Side-chain edits to a minibinder against an LTXXQ motif family protein

The target was an LTXXQ motif family protein from Spirosomataceae, or possibly one domain of it.

Target sequence: MKKIVFVFICTLLVSASYAQDGGHQKIENAKIGLITNRLNLTPEQSQQFWPVYNEFDDRKKEIRKQMRKLIVETNTLTTPDEKILTNLKETLNLQQKEVDLEREYMNKFLKVINVRQLAELYKAEQMFTQMLIQRLNKKQQ

The binder was a minibinder of 63 residues in three helices.

Starting sequence: HVSLSMARKVVTTILDMSEDDFNEYVRAAKKTAAGEEVPGDGITRSEGKDILKIIDTFLEILD

In silico complex, binder last:
């Protein structure tokens, strides 16, 4: 009796956890769909664009990961002042690295897409985040 | 109800994550919401439940 109930409870927990395991792929697919539609990429452009975009996105996410680590490590109640200052300076350095990355990849994107498509890419990145926040806010009301 | 600032924070955070980091974030939020301590994640028990609710709603609107 107890072993049967235990197995049933564990099955329910695994099922709930499984529902969220594919969530990142949904996010990536939605972003890919938005970018594809807004840039109106030709098949040839698409083959050349996505490897460049994926490299850019991976490097940007690594910089953002380092920024998140510094936020977690900076607790104004417990972290010494000298370490707080060091972390703030490193955050500024990471922000500069992100700007440098954007400049580098602007040049790389322009080898594959035209300037109007590049402007649409930047708008799509900003719009994706804002649209999703707006829809989330509306659904909670 | 989850505050707008919390929703914005979670959405911008998960949008900047790799798949592995997203999965770790969800796992940490689940442990924290269940009352477990997760060292170094910076998530309170209340935040853990709110994060999961935001993520579930966010994924639902992507469908």
């Amino acid at each position: 009796m107890k072993k049967i109930v235990f197995v049933f409870i564990c099955t329910l927990l695994v099922s709930a956890s499984y529902a969220q395991d594919g969530g990142h792929q949904k996010i990536e697919n939605a972003k890919i769909g938005l970018i594809t539609n807004r840039l109106n990429l030709t098949p040839e452009q698409s083959q050349q664009f996505w490897p460049v975009y994926n490299e850019f996105d991976d490097r940007k996410k690594e910089i953002r990961k380092q920024m998140r680590k510094l936020i977690v490590e900076t607790n104004t109640l417990t972290t010494p002042d000298e370490k707080i200052l060091t972390n703030l300076k490193e955050t500024l350095n990471l922000q500069q690295k992100e700007v440098d990355l954007e400049r580098e990849y602007m040049n790389k994107f322009l080898k594959v897409i035209n300037v109007r498509q590049l402007a649409e890419l930047y708008k799509a990145e900003q719009m994706f985040t804002q649209m999703l926040i707006q829809r989330l806010n509306k659904k909670q009301q | 109800h989850v505050s707008l600032s919390m929703a914005r924070k979670v959405v911008t955070t998960i949008l900047d994550m790799s798949e592995d980091d997203f999965n770790e974030y969800v796992r940490a939020a689940k442990k924290t919401a269940a009352g477990e301590e997760v060292p170094g994640d910076g998530i309170t028990r209340s935040e853990g439940k709110d994060i999961l609710k935001i993520i579930d709603t966010f994924l639902e609107i992507l469908d």

The target's site was helical, combining hydrophobic Ile27, Phe128, Leu132, Ile133 and Leu136 with basic residues such as Lys26, Arg64, Lys65, Arg68 and Lys139. Every structure and effect on binding described here was computed rather than measured. Each design edited the baseline, meaning the best binder so far.

1. D21F replaced an aspartate in the binder's second helix that formed salt bridges with target Lys65 and Arg68. The design came out behind in the prediction. Phenylalanine lay against both residues but could not pair with their charges, and nearby backbone hydrogen bonds to target Lys61 and Arg68 disappeared. This basic patch probably favored an acidic partner.

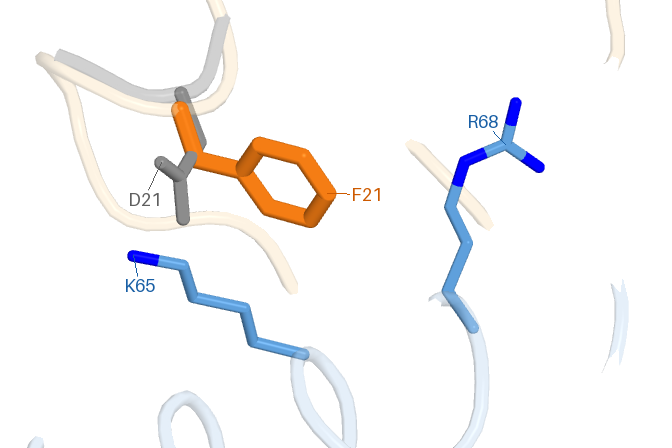
D21F beside target Lys65 and Arg68, with the old side chain gray, the new one orange and target residues blue. Throughout, dashed lines are the polar contacts of just the one model drawn; the text follows the consensus of the predictions, so the two can differ.

2. E60R and L62Q changed the third helix, where the glutamate paired with target Lys139 and the leucine touched Lys26, Ile27 and Leu132. Predicted binding hardly moved. The arginine only grazed Lys139 and the glutamine kept just Lys26, but binder Val11 and Leu15 reached target Leu132, perhaps offsetting the losses.

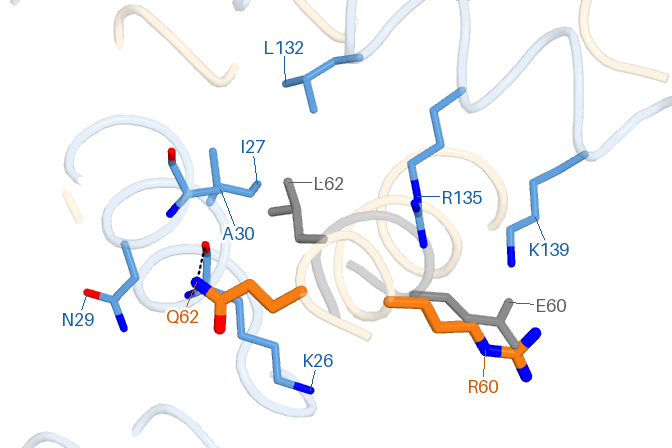
E60R and L62Q with target Lys26, Ile27, Leu132 and Lys139.

3. V2L altered a loop valine that brushed target Gln140, while R8N replaced a first-helix arginine resting on target Ile133. The design matched the baseline in silico. Neither new side chain made much contact, suggesting that the arginine's packing was dispensable.

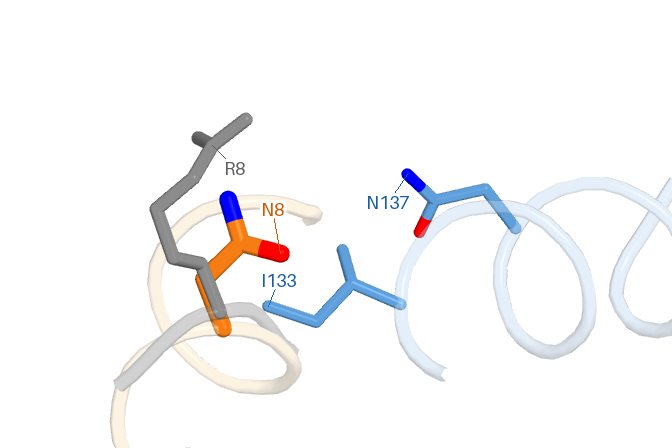
R8N near target Ile133 and Asn137.

4. F58T exchanged a third-helix phenylalanine, which lay against target Ile27 and Leu132, for threonine. This design came out far ahead in the prediction and became the baseline. Threonine retained only Leu132, which binder Val11 and Leu15 now also touched. The ring may have crowded this hydrophobic surface, although the same added contacts had brought no net gain in design 2.

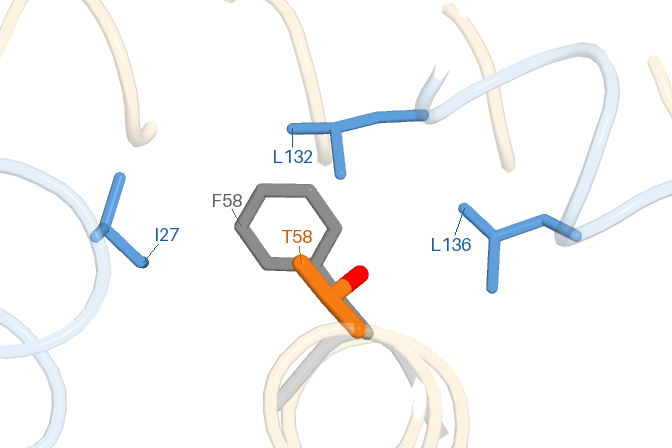
F58T among target Ile27, Leu132 and Leu136.

5. E37S changed a loop residue with no lasting target contact, and T57D changed a third-helix threonine touching target Leu136 and Lys139. The prediction was essentially unchanged. Serine stayed off the interface, while aspartate kept Lys139, without a salt bridge, and gave up Leu136.

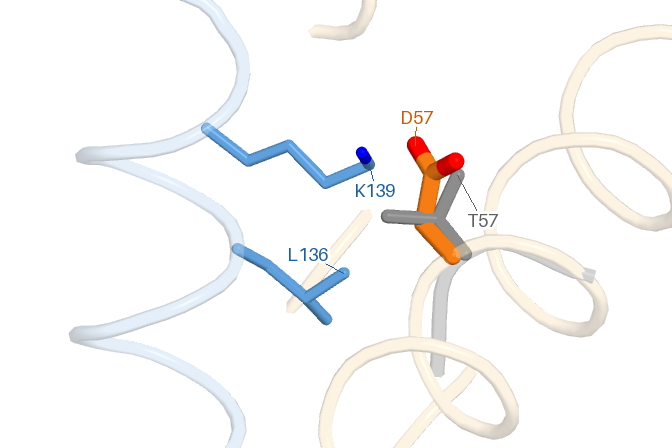
T57D beside target Leu136 and Lys139.

6. H1L replaced the terminal histidine, hydrogen-bonded to the backbone of target Gln140, and E19S shortened a second-helix glutamate lying against target His24. In silico, the design drew level with the baseline. Leucine merely rested on Gln140, whereas serine added a hydrogen bond to His24, so loss and gain may have cancelled.

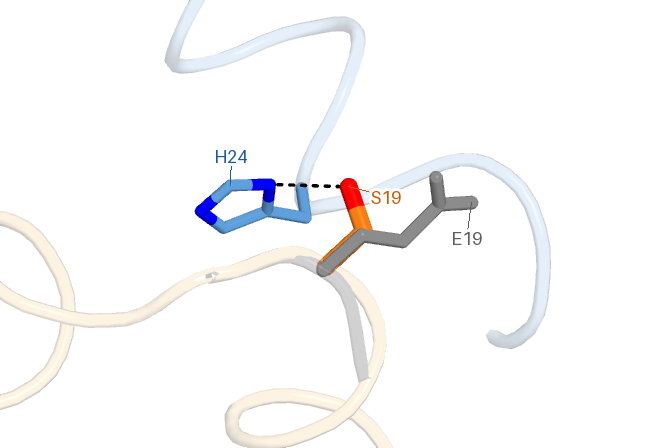
E19S next to target His24.

7. A7I enlarged a first-helix alanine that scarcely reached target Leu136, and E19A trimmed the glutamate beside target His24. The pair outperformed the baseline in silico, and both edits were carried forward. Isoleucine spanned target Ile133, Leu136 and Asn137, and alanine kept His24. Binder Ile54 and Thr58 gained target Leu136 and Ile27, respectively, as they had in design 6. Fuller hydrophobic packing at position 7 was a plausible cause, though neither edit was tested alone.

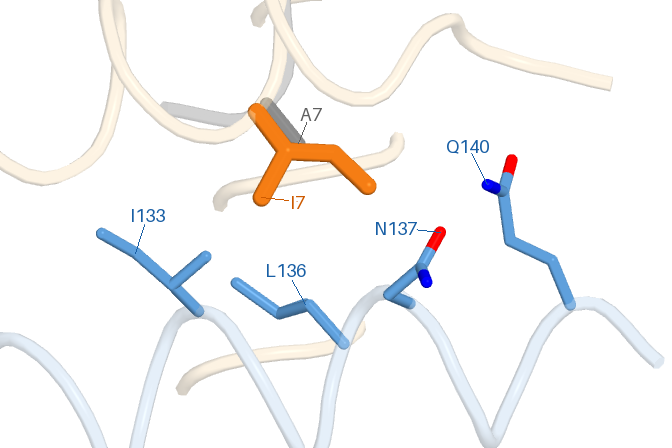
A7I with target Ile133, Leu136 and Asn137.

8. T12K replaced a first-helix threonine that skimmed target Thr129, and E60D shortened the glutamate paired with target Lys139. Predicted binding held steady. The new lysine remained peripheral and aspartate preserved the salt bridge, so the acid's length seemed unimportant.

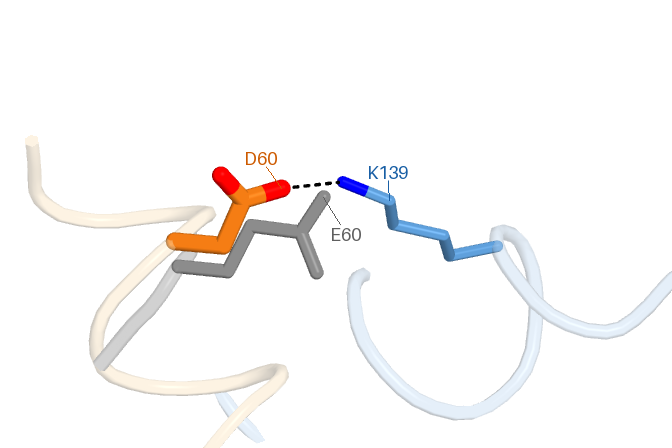
E60D beside target Lys139.

9. M17R changed a loop methionine that touched target Arg68 and made backbone hydrogen bonds to His24 and Lys61; E60W replaced the acidic partner of target Lys139. The design came out neither ahead nor behind in the prediction. Arginine lost the Lys61 bond and brought like charge near Arg68, while tryptophan lay along Lys139 without a salt bridge. The contacts did not explain this tolerance.

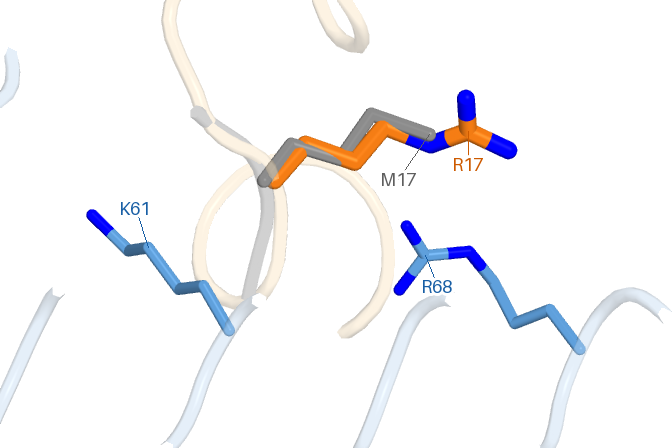
M17R near target Lys61 and Arg68.

10. H1N replaced the histidine bonded to target Gln140, and T58V swapped the hydroxyl for a methyl group in the threonine touching target Ile27 and Leu132. The computed result was a near tie. Asparagine touched Gln140 without the bond, and valine added target Leu136. Since valine resembles threonine in shape, compactness probably mattered more than polarity at position 58.

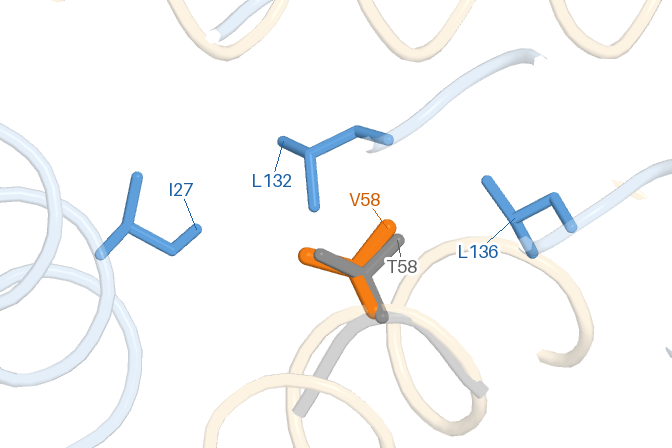
T58V among target Ile27, Leu132 and Leu136.

11. D50M, at a third-helix position without stable target contact, accompanied T57D, at the threonine touching target Leu136 and Lys139. The design performed like the baseline in silico. Methionine found no partner, and aspartate kept only Lys139. Binder Ile54 also lost Leu136, suggesting that the third helix's contacts there counted for little.

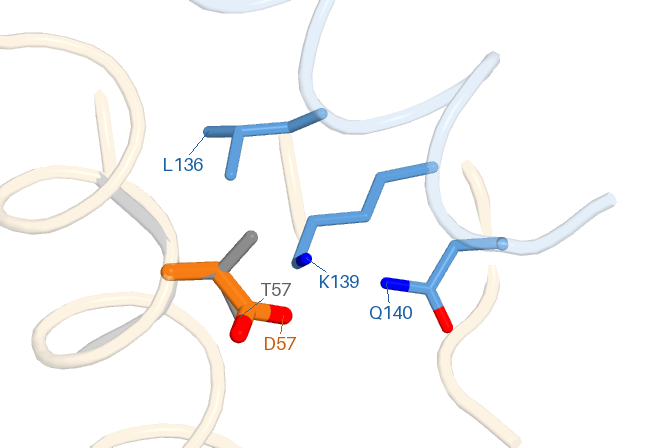
T57D with target Leu136, Lys139 and Gln140.

12. T57A alone shortened that same threonine beside target Leu136 and Lys139. Predicted binding stayed about the same. Alanine kept Lys139 while binder positions 54 and 57 again lost Leu136, more direct evidence that threonine was not needed here.

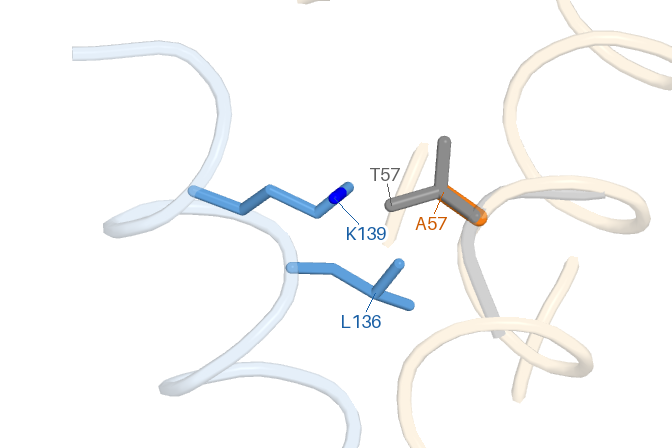
T57A beside target Leu136 and Lys139.

13. H1S removed the histidine bonded to target Gln140, and L62Y enlarged a leucine that by now touched target Lys26, Ile27, Ala30 and Leu132. The prediction showed little difference. Serine hardly reached Gln140, and tyrosine traded Lys26 for target Phe128. Packing lost by binder Leu15, Ile54 and Leu59 may have balanced any benefit from the ring.

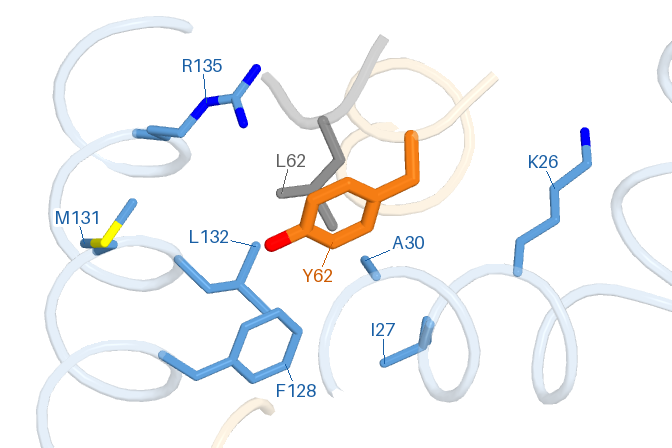
L62Y with target Lys26, Ile27, Ala30, Phe128 and Leu132.

14. D41P changed a loop aspartate that grazed target Val72, while L62V shortened the leucine against target Lys26, Ile27, Ala30 and Leu132. The design ran even with the baseline in silico. Proline settled against Val72 and valine lost Leu132, so position 62 appeared to accept a range of sizes.

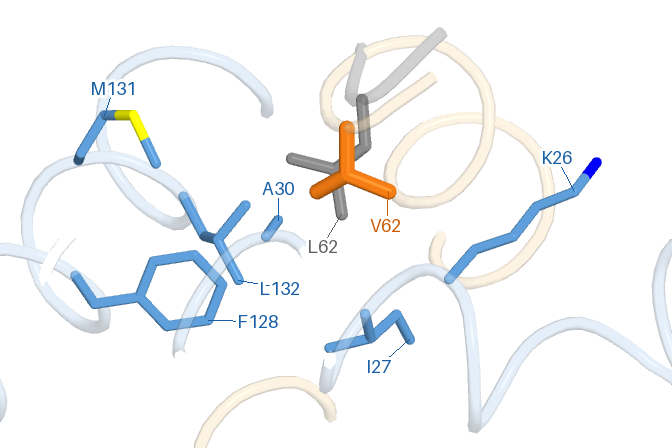
L62V with target Lys26, Ile27, Ala30 and Leu132.

15. D41S replaced the aspartate near target Val72, and T57D replaced the threonine on target Leu136 and Lys139. Together they were predicted to improve binding, and both entered the baseline. Serine still only brushed Val72, while the new aspartate kept just Lys139. T57D had made no clear difference with other partners, which hinted at D41S or the combination, but the contacts left the gain unexplained.

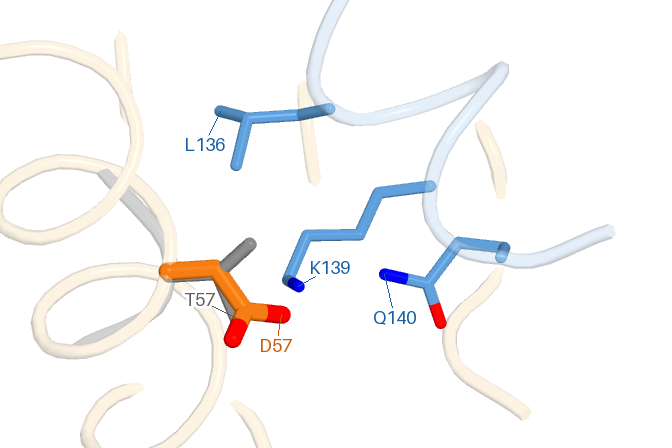
T57D near target Leu136, Lys139 and Gln140.

16. I7Y replaced the isoleucine spanning target Ile133, Leu136 and Asn137, and D63F replaced the terminal aspartate paired with target Lys26. The design came out far behind in the prediction. Tyrosine kept Leu136 but left Ile133 and Asn137 for target Gln140, and phenylalanine found no stable contact. A poorly fitting ring, the lost salt bridge or both could have been responsible.

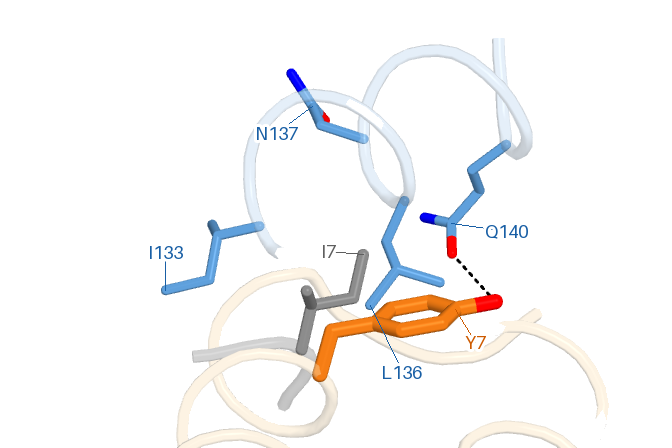
I7Y with target Ile133, Leu136, Asn137 and Gln140.

17. I7W changed the same isoleucine on target Ile133, Leu136 and Asn137, while N23E changed a second-helix asparagine that skimmed the target's Gln20 and Asp21. The pair underperformed in silico by a wide margin. Glutamate only grazed the target's Ala19. Tryptophan, like tyrosine, exchanged Ile133 for target Gln140, and binder Leu4 lost Asn137. The repeated pattern suggested that large rings fitted poorly at position 7, although neither was tested alone.

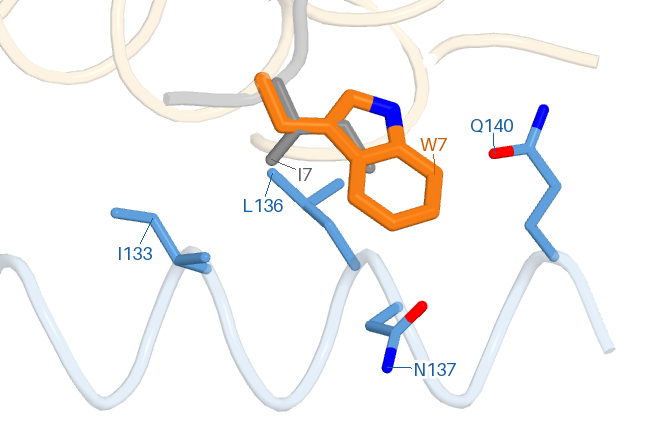
I7W with target Ile133, Leu136, Asn137 and Gln140.

The best overall was design 15, carrying A7I, E19A, D41S, T57D and F58T. It came out far ahead of the starting binder in the prediction, with a confidently modelled interface.

Final sequence: HVSLSMIRKVVTTILDMSADDFNEYVRAAKKTAAGEEVPGSGITRSEGKDILKIIDDTLEILD

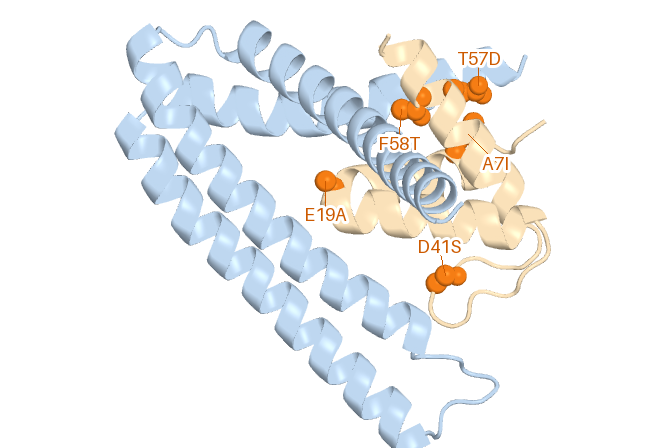
The final complex, with the target pale blue, the binder pale orange and side chains that differ from the start as orange spheres.

The predictions favored a binder that covered the target's hydrophobic surface with moderately sized side chains. Binder Ile7, Val11 and Leu15 lay along the target helix bearing Leu132, Ile133 and Leu136, joined by binder Ile61, while binder Phe22, Thr58, Leu59 and Leu62 gathered around target Ile27. The clearest preference was for a compact residue at position 58, threonine or valine. Position 7 appeared to suit a branched aliphatic side chain. Small residues at 19 and 41 and aspartate at 57 accompanied gains without individual proof, and positions 1, 60 and 62 were permissive.

Around this core, the favored models paired binder acids with target bases: Asp21 with Lys65 and Arg68, Asp16 with Arg64, and Asp63 with Lys26, though only Asp21 was tested alone. The predictions argued against phenylalanine at binder positions 21 and 58 and, less certainly, against large rings at 7 or loss of the acid at 63.